# Nanobody mutations against an Aspergillus cyanovirin-N domain

The starting design is a 118-residue nanobody (VHH) set against a Cyanovirin-N domain-containing protein from Aspergillus.

Target sequence: MSFHTSVNNLHINTRPGHTVLEGTTHDERGLEINSQILLDDYIGNSNGRFVWGGRNFSRSADKDTMTLRRTQHGAILRAPLLKDDETWTENQRINLSERIANVDGKLRVV

Starting nanobody: QVQLVESGGGLVQPGGSLRLSCVDSRSIRGVVLVNWYRQAPGKERELVAALTVRGSTEYADSVKGRFTISRDNAKNTVYLQMRDLKPEDTAVYYCNLAYKNGNPDDPWGQGTQVTVSS

Computed backbone of the complex, before any changes:
């Protein structure tokens, strides 16, 4: 089961420079656990585009308009991102389900 | 070389005001995140205020409504305006400037001491 359908209450918490993905999963016994992952450890901003394997995208994203939307195809994060020429891309997105999985109740980048 | 200098601290009575300044020898136009931290003796450094490139601000709960962070790109300076100061605000205050692709190991300044005492 893809992580975006196996995690309850999936959401983001933002602070300047810092975006945490959070959700509720279940362990092997069926007990509810909270899991989180700091997206800035795994995602960067390359000239106004999200990139896996980068870092610290939140430093140059508009956190106030950042959204997470669960769809049938994945958990889609959207945000304006600052480009190298200091202009903004206003509708960049990344599908977190491309690299995030629910591994034994814990969210992990795979 | 890079020089980051905080200033504007001093001794002030409770209820008083101070405006801290932070000047960088480099242009601050490329700075995407401005932070002010403080550190009291024997305590860990804590984030006091942050200002993002799009102008969003965040403050520690203990200073909300009393402190205001700002920047002036033309003067190459960032500020922390502190009002209604309390003894618990006593600390050394540091600014921190984050660049989009900057090195997190950039030197810190010496900080500026704020002492709130009667």
């Amino acid at each position: 089961m893809s992580f975006h359908t196996s995690v309850n209450n999936l959401h983001i918490n933002t602070r300047p420079g810092h975006t945490v993905l959070e959700g509720t999963t279940h362990d092997e016994r069926g007990l509810e656990i909270n899991s989180q992952i700091l997206l800035d450890d795994y995602i960067g901003n390359s000239n106004g585009r999200f990139v896996w394997g980068g870092r610290n995208f939140s430093r140059s994203a508009d956190k106030d308009t950042m959204t997470l939307r669960r769809t049938q195809h994945g958990a889609i994060l959207r945000a304006p991102l600052l480009k190298d020429d200091e202009t903004w891309t206003e509708n960049q997105r990344i599908n977190l389900s491309e690299r995030i999985a629910n591994v034994d109740g814990k969210l992990r980048v795979v | 070389q890079v020089q980051l200098v905080e200033s504007g601290g001093g001794l002030v009575q409770p209820g008083g005001s101070l405006r801290l300044s932070c000047v960088d020898s480099r242009s601050i136009r490329g700075v995407v995140l401005v932070n002010w931290y403080r550190q009291a003796p024997g305590k860990e450094r804590e984030l006091v205020a942050a200002l993002t490139v799009r102008g969003s601000t965040e403050y520690a709960d203990s200073v909300k409504g009393r402190f205001t962070i700002s920047r002036d790109n033309a003067k190459n300076t960032v500020y922390l305006q502190m009002r209604d100061l309390k003894p618990e605000d006593t600390a050394v205050y540091y600014c921190n400037l984050a660049y989009k692709n900057g090195n997190p190991d950039d030197p810190w300044g010496q900080g500026t001491q704020v002492t709130v005492s009667s």

All structures and binding effects described here are computed predictions, not measurements. Numbering runs sequentially along each chain, without an antibody scheme. Residues belong to the nanobody unless marked as the target's.

In CDR1, V32 rests against target R59, on a helix, and L33 against target P16, in a loop. That proline also meets A50, T52 and E58 of CDR2. V53 and R54 lie on target W88, a strand residue, and R54 forms salt bridges with target D62 and E90. S56 hydrogen-bonds to target K63 and D64, while E58 pairs with that lysine. From CDR3, K100 reaches target N45, S60 and L82 and forms a salt bridge with target D84.

Each candidate is made from, and compared with, the working design: the best so far.

## L33->A

Problem: What does L33->A do in CDR1?

Solution: Predicted affinity is much lower. Leucine lies against target P16, whereas the alanine candidate has no reliable pose. A methyl group is probably too short to cover the proline ring.

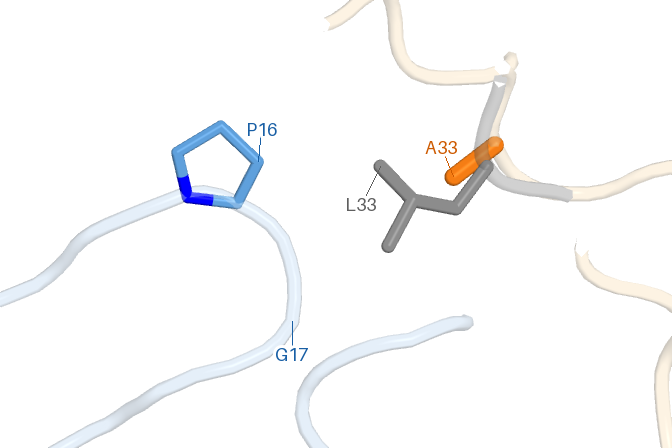
L33->A overlaid on the earlier pose near target P16 and G17, with the old side chain gray, the new orange and target residues blue. The close-ups each come from a single predicted structure, whose polar contacts are dashed; the description keeps to bonds found in a majority of the models.

## V32->D, R54->I, E58->Q

Problem: How do V32->D, R54->I and E58->Q fare together?

Solution: The modelled interaction gets far weaker, and its geometry becomes uncertain. A charge replaces the valine beside target R59, while the side chains that paired with target D62, E90 and K63 turn neutral. Blame cannot be divided among the mutations.

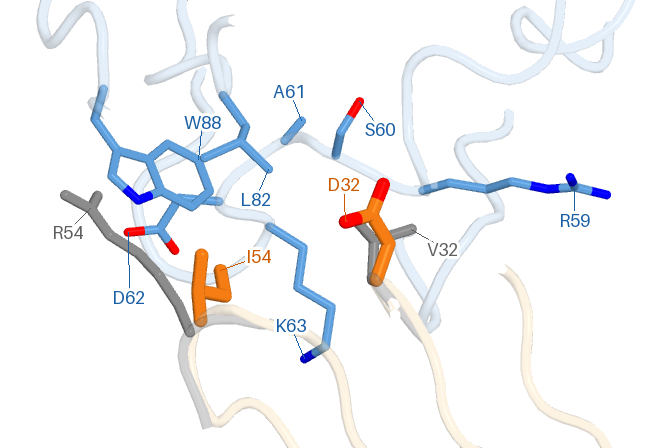
R54->I and V32->D overlaid on the earlier pose, near target R59, D62 and W88.

## G102->S, N103->D

Problem: What follows from G102->S and N103->D in CDR3?

Solution: Predicted affinity is higher, and this becomes the working design. G102 only grazes target R59, but S102 hydrogen-bonds to it. D103 brushes the same arginine, where N103 had no lasting contact. Polar and acidic groups plausibly suit this positive patch, though neither mutation is tested alone.

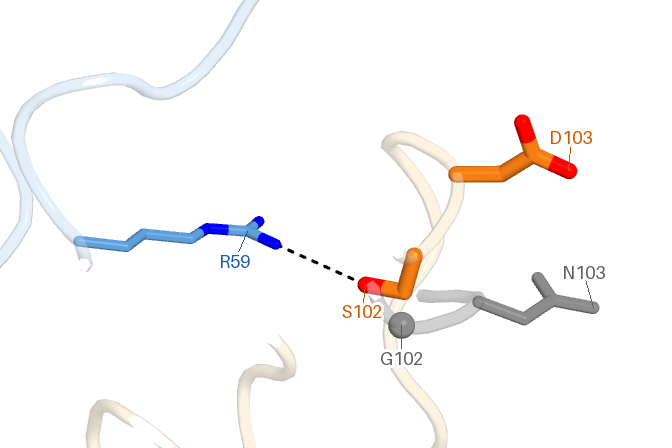
G102->S and N103->D beside target R59.

## L33->Y

Problem: How does L33->Y affect the complex?

Solution: The modelled interaction weakens sharply. Leucine's contact with target P16 gives way to an uncertain pose. Since alanine also does badly, the site seems to prefer a medium-sized aliphatic side chain.

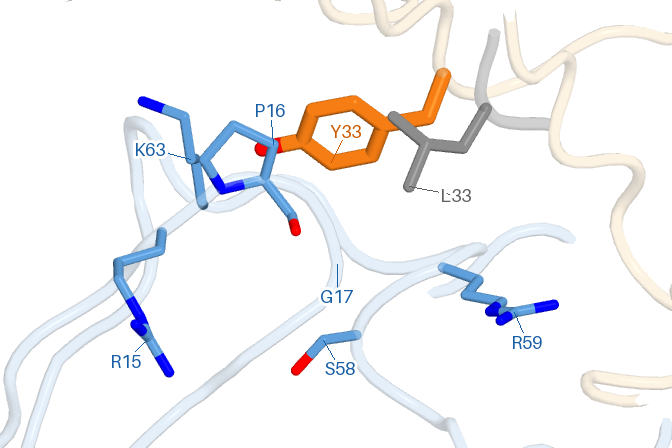
L33->Y with target P16, G17, R59 and K63.

## V53->Q, R54->M

Problem: What happens with V53->Q and R54->M in CDR2?

Solution: Predicted affinity drops steeply, and no dependable pose emerges. Both original residues lie on target W88. Glutamine is more polar than valine, and methionine cannot form salt bridges with target D62 and E90; either could matter.

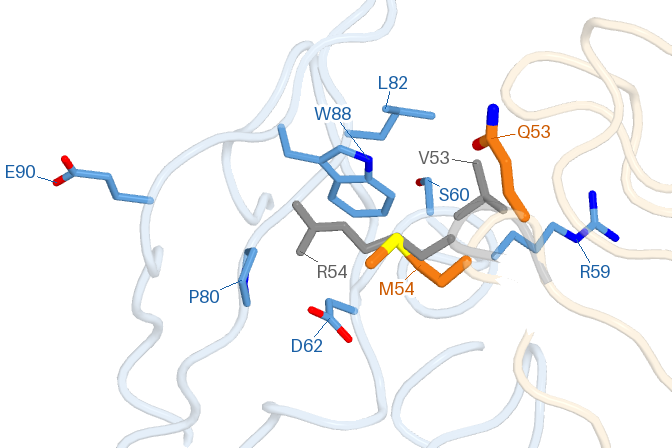
R54->M and V53->Q near target D62, W88 and E90.

## R54->L

Problem: What does R54->L do by itself?

Solution: The modelled interaction gets weaker, with no trustworthy placement. Leucine could in principle cover target W88, but it lacks arginine's reach and charge, which probably matter for target D62 and E90.

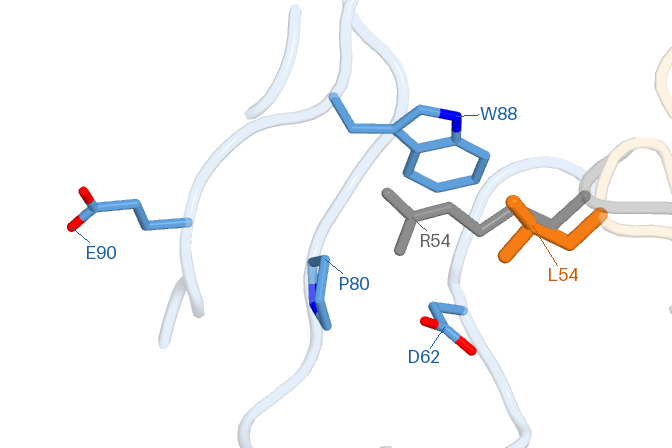
R54->L near target D62, P80, W88 and E90.

## R29->S, S56->R, P104->E

Problem: How does the design respond to R29->S, S56->R and P104->E, one in each CDR?

Solution: Predicted affinity rises, and all three are carried forward. R56 replaces serine's hydrogen bond to target D64 with salt bridges to target D62 and D64. Position 29 still only skims target E86, and E104 gives up proline's contact with target R55. Elsewhere, framework L47 meets target P16, and D103 gains a backbone hydrogen bond to target R55. No single mutation can be credited.

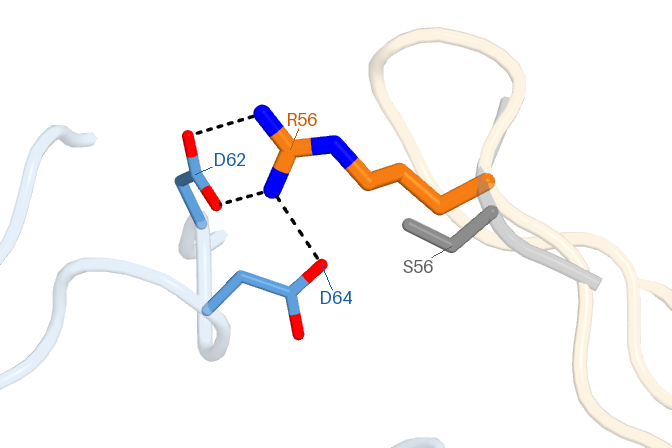
S56->R beside target D62 and D64.

## T52->L

Problem: What is the effect of T52->L in CDR2?

Solution: The modelled interaction gets stronger, so L52 joins the working design. Threonine rests on target P16; leucine reaches target K63 as well. Its larger nonpolar side chain probably fills the space between the proline ring and the lysine's hydrocarbon stem.

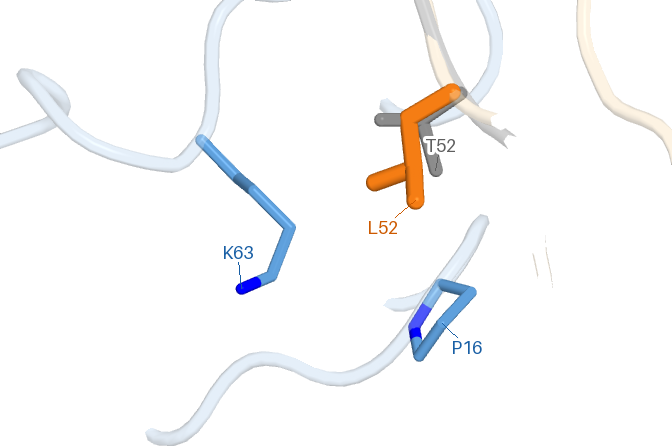
T52->L with target P16 and K63.

## R56->S, Y99->R

Problem: What comes of R56->S together with Y99->R in CDR3?

Solution: Predicted affinity is higher, and both are kept. S56 trades the salt bridges to target D62 and D64 for a hydrogen bond to the latter, so those bridges appear dispensable. R99 retains tyrosine's backbone hydrogen bond to target R59. V53 gains contact with target S60, while S102 loses its backbone bond to target R59. These contacts do not clearly explain the gain.

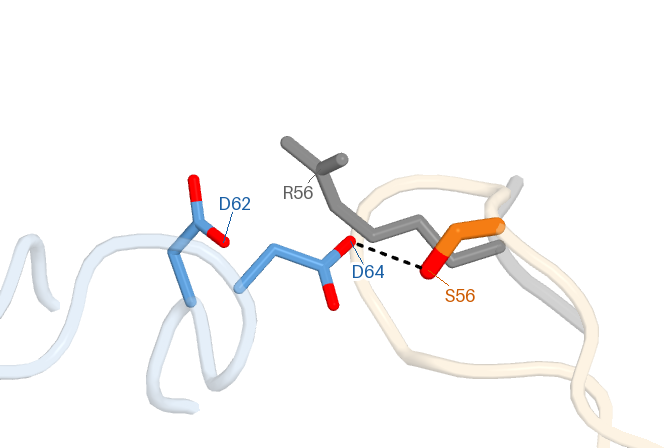
R56->S beside target D62 and D64.

## R54->Y, D106->Y

Problem: How do the tyrosines of R54->Y and D106->Y fare?

Solution: The modelled interaction is much weaker. Y54 still covers target W88 and hydrogen-bonds to target D64 and the backbone of target K63, but arginine's salt bridges are gone. In CDR3, Y106 loses aspartate's salt bridge to target R59, although D105 takes it over. V53 also leaves target S60, and D103 releases target R55. The new bonds apparently cannot offset these losses.

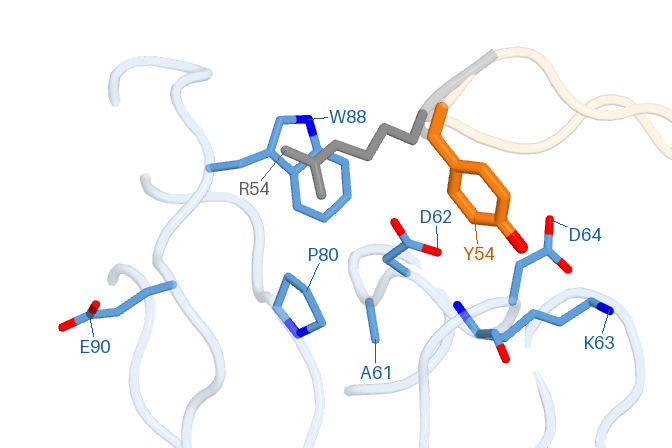
R54->Y among target D62, K63, D64, W88 and E90.

## S102->Y

Problem: What does S102->Y do in CDR3?

Solution: Predicted affinity is about the same, and the working design keeps serine. S102 by now only brushes target N56 and R59. Tyrosine lies against target R55, but D103 loses its backbone bond there, so the changes may cancel.

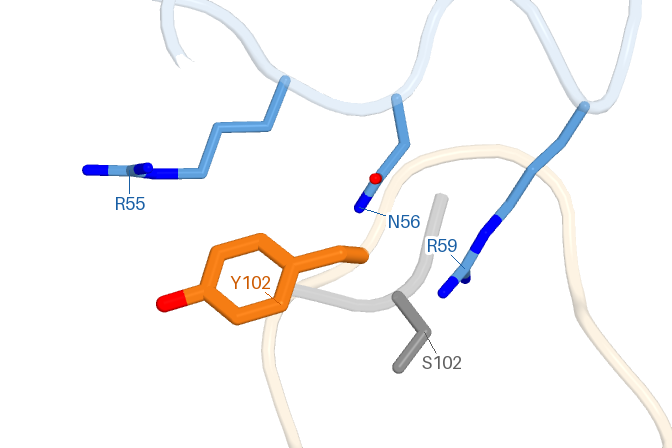
S102->Y near target R55, N56 and R59.

## L52->T, E104->P

Problem: What if L52->T and E104->P restore the starting residues?

Solution: Predicted affinity falls a long way. Threonine hardly reaches target P16 and K63, which leucine covers, and P104 only grazes target R55 and R59. L47 loses target P16, and D103 loses target R55. The damage fits leucine's earlier benefit, though the proline may contribute.

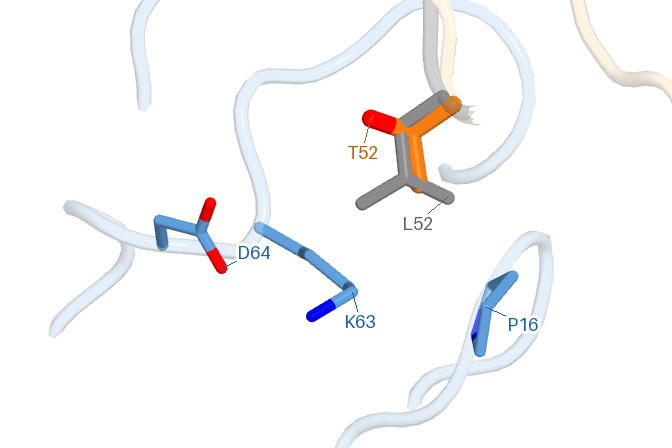
L52->T near target P16, K63 and D64.

## V32->E, L52->E, R54->F

Problem: What results from combining V32->E, L52->E and R54->F?

Solution: The modelled interaction gets far weaker, without a credible pose. Glutamates replace nonpolar residues facing target R59, P16 and K63, and phenylalanine removes the charge serving target D62 and E90. Any of these could be responsible.

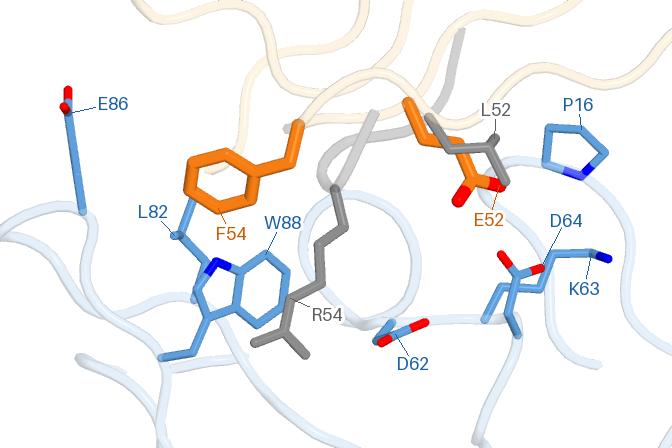
R54->F and L52->E overlaid on the earlier pose, near target P16, D62, K63 and W88.

## R54->W

Problem: How does R54->W fare alone?

Solution: Predicted affinity is far lower. Tryptophan lies against target A61, D62, K63 and W88, but forms no salt bridge with target D62 or E90. As with leucine, nonpolar bulk seems a poor substitute for positive charge.

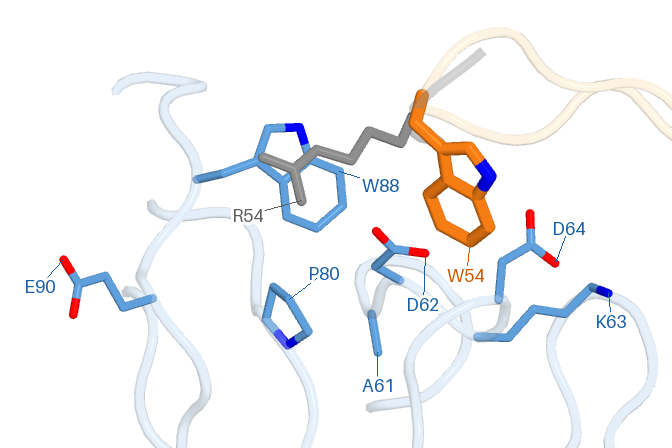
R54->W among target A61, D62, K63, W88 and E90.

## L52->T, S102->G, E104->D

Problem: What do L52->T, S102->G and E104->D do together?

Solution: The modelled interaction weakens greatly. D104 gains salt bridges to target R55 and R59 and a hydrogen bond to target N56. G102 makes a backbone bond to target R59, and E58 rests on target K63. However, D103 releases target R55, and T52 again scarcely reaches target P16 and K63. Losing leucine is the likeliest cause, though it is not isolated here.

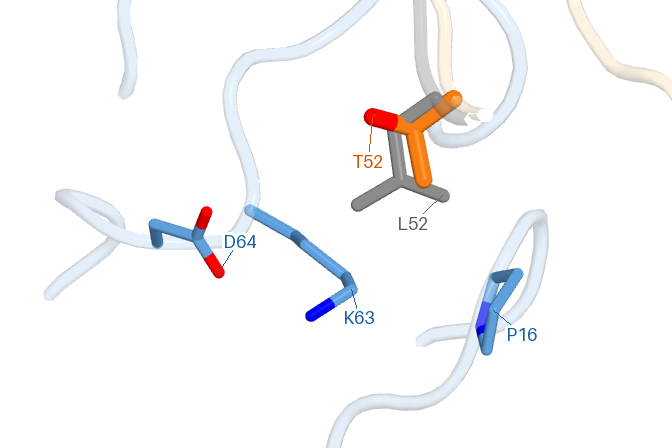
L52->T beside target P16, K63 and D64.

## A98->D, R99->E, D103->F

Problem: How does CDR3 take A98->D, R99->E and D103->F?

Solution: Much lower predicted affinity results. Position 98 still touches target R59, position 99 keeps its backbone bond there, and S102 regains one. F103 leans on target R55 in place of D103's backbone bond. Such modest contact changes leave the loss unexplained; crowding a charge into alanine's place is one possibility.

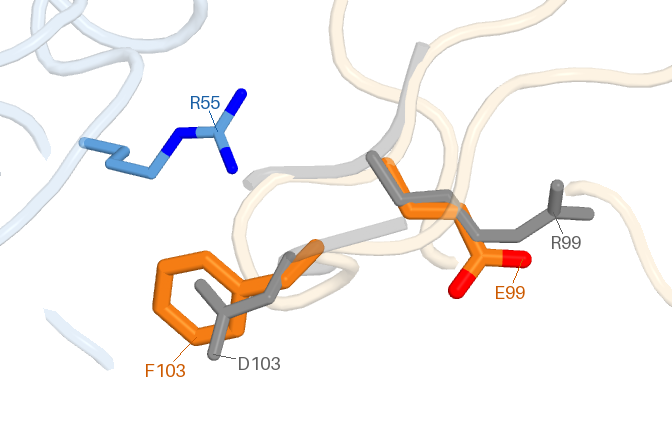
D103->F and R99->E, with target R55.

## L52->N, R54->F

Problem: What happens with L52->N and R54->F in CDR2?

Solution: The modelled interaction becomes much weaker. N52 leaves target P16 and K63 and merely grazes target A61. F54 lies on target S60, A61, D62 and W88 without salt bridges. V53 loses target S60, and D103 loses target R55. E58 no longer sits close to the like-charged target D64, but any relief is apparently outweighed.

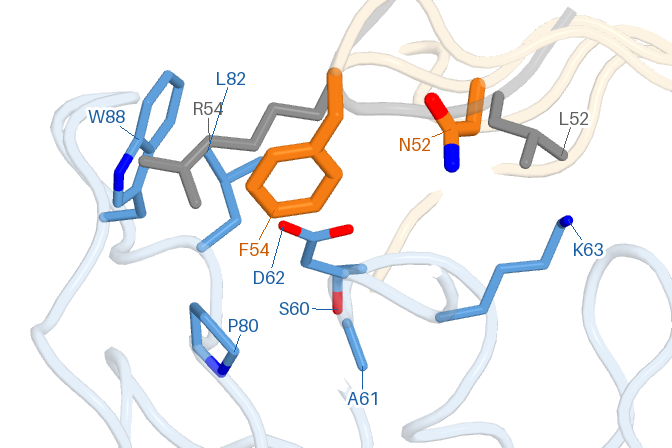
R54->F and L52->N near target A61, D62, K63 and W88.

## What this target wants

The best design is the one produced by R56->S and Y99->R. Relative to the start it carries R29->S, T52->L, Y99->R, G102->S, N103->D and P104->E. Its predicted affinity is much higher, and its interface is modelled with confidence.

Final nanobody: QVQLVESGGGLVQPGGSLRLSCVDSRSISGVVLVNWYRQAPGKERELVAALLVRGSTEYADSVKGRFTISRDNAKNTVYLQMRDLKPEDTAVYYCNLARKNSDEDDPWGQGTQVTVSS

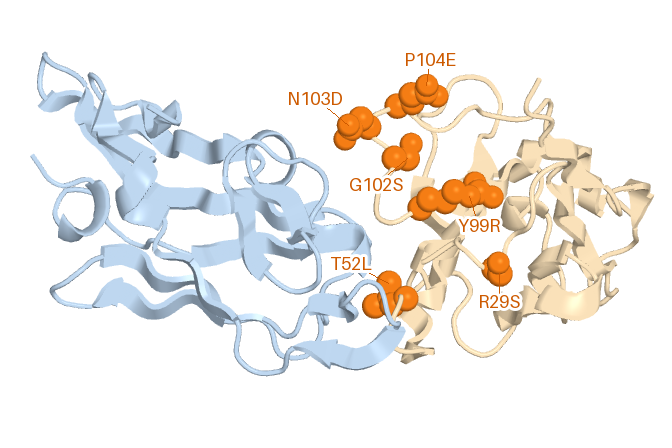
The final complex, with the target pale blue, the nanobody pale orange and side chains that differ from the start as orange spheres.

The predictions favor aliphatic cover for target P16, supplied by L33, L47, A50 and L52. Leucine is preferred over alanine or tyrosine at 33, and over threonine at 52.

They also favor arginine at 54, lying beside V53 on target W88 and pairing with target D62 and E90. Every candidate that replaces it has lower predicted affinity.

Around target R59, the favored arrangement has small nonpolar V32 and A98, a backbone bond from R99, and acidic D106. D103 holds target R55 through a backbone bond, E58 pairs with target K63, and K100 with target D84. None of these is tested alone. Serine suffices at 56, and 102 accepts serine or tyrosine.

The predictions argue against neutral residues at 54 and polar ones at 52, and more tentatively against acids at 32 or 98. Extra salt bridges elsewhere do not appear to repay a loss of cover over target P16.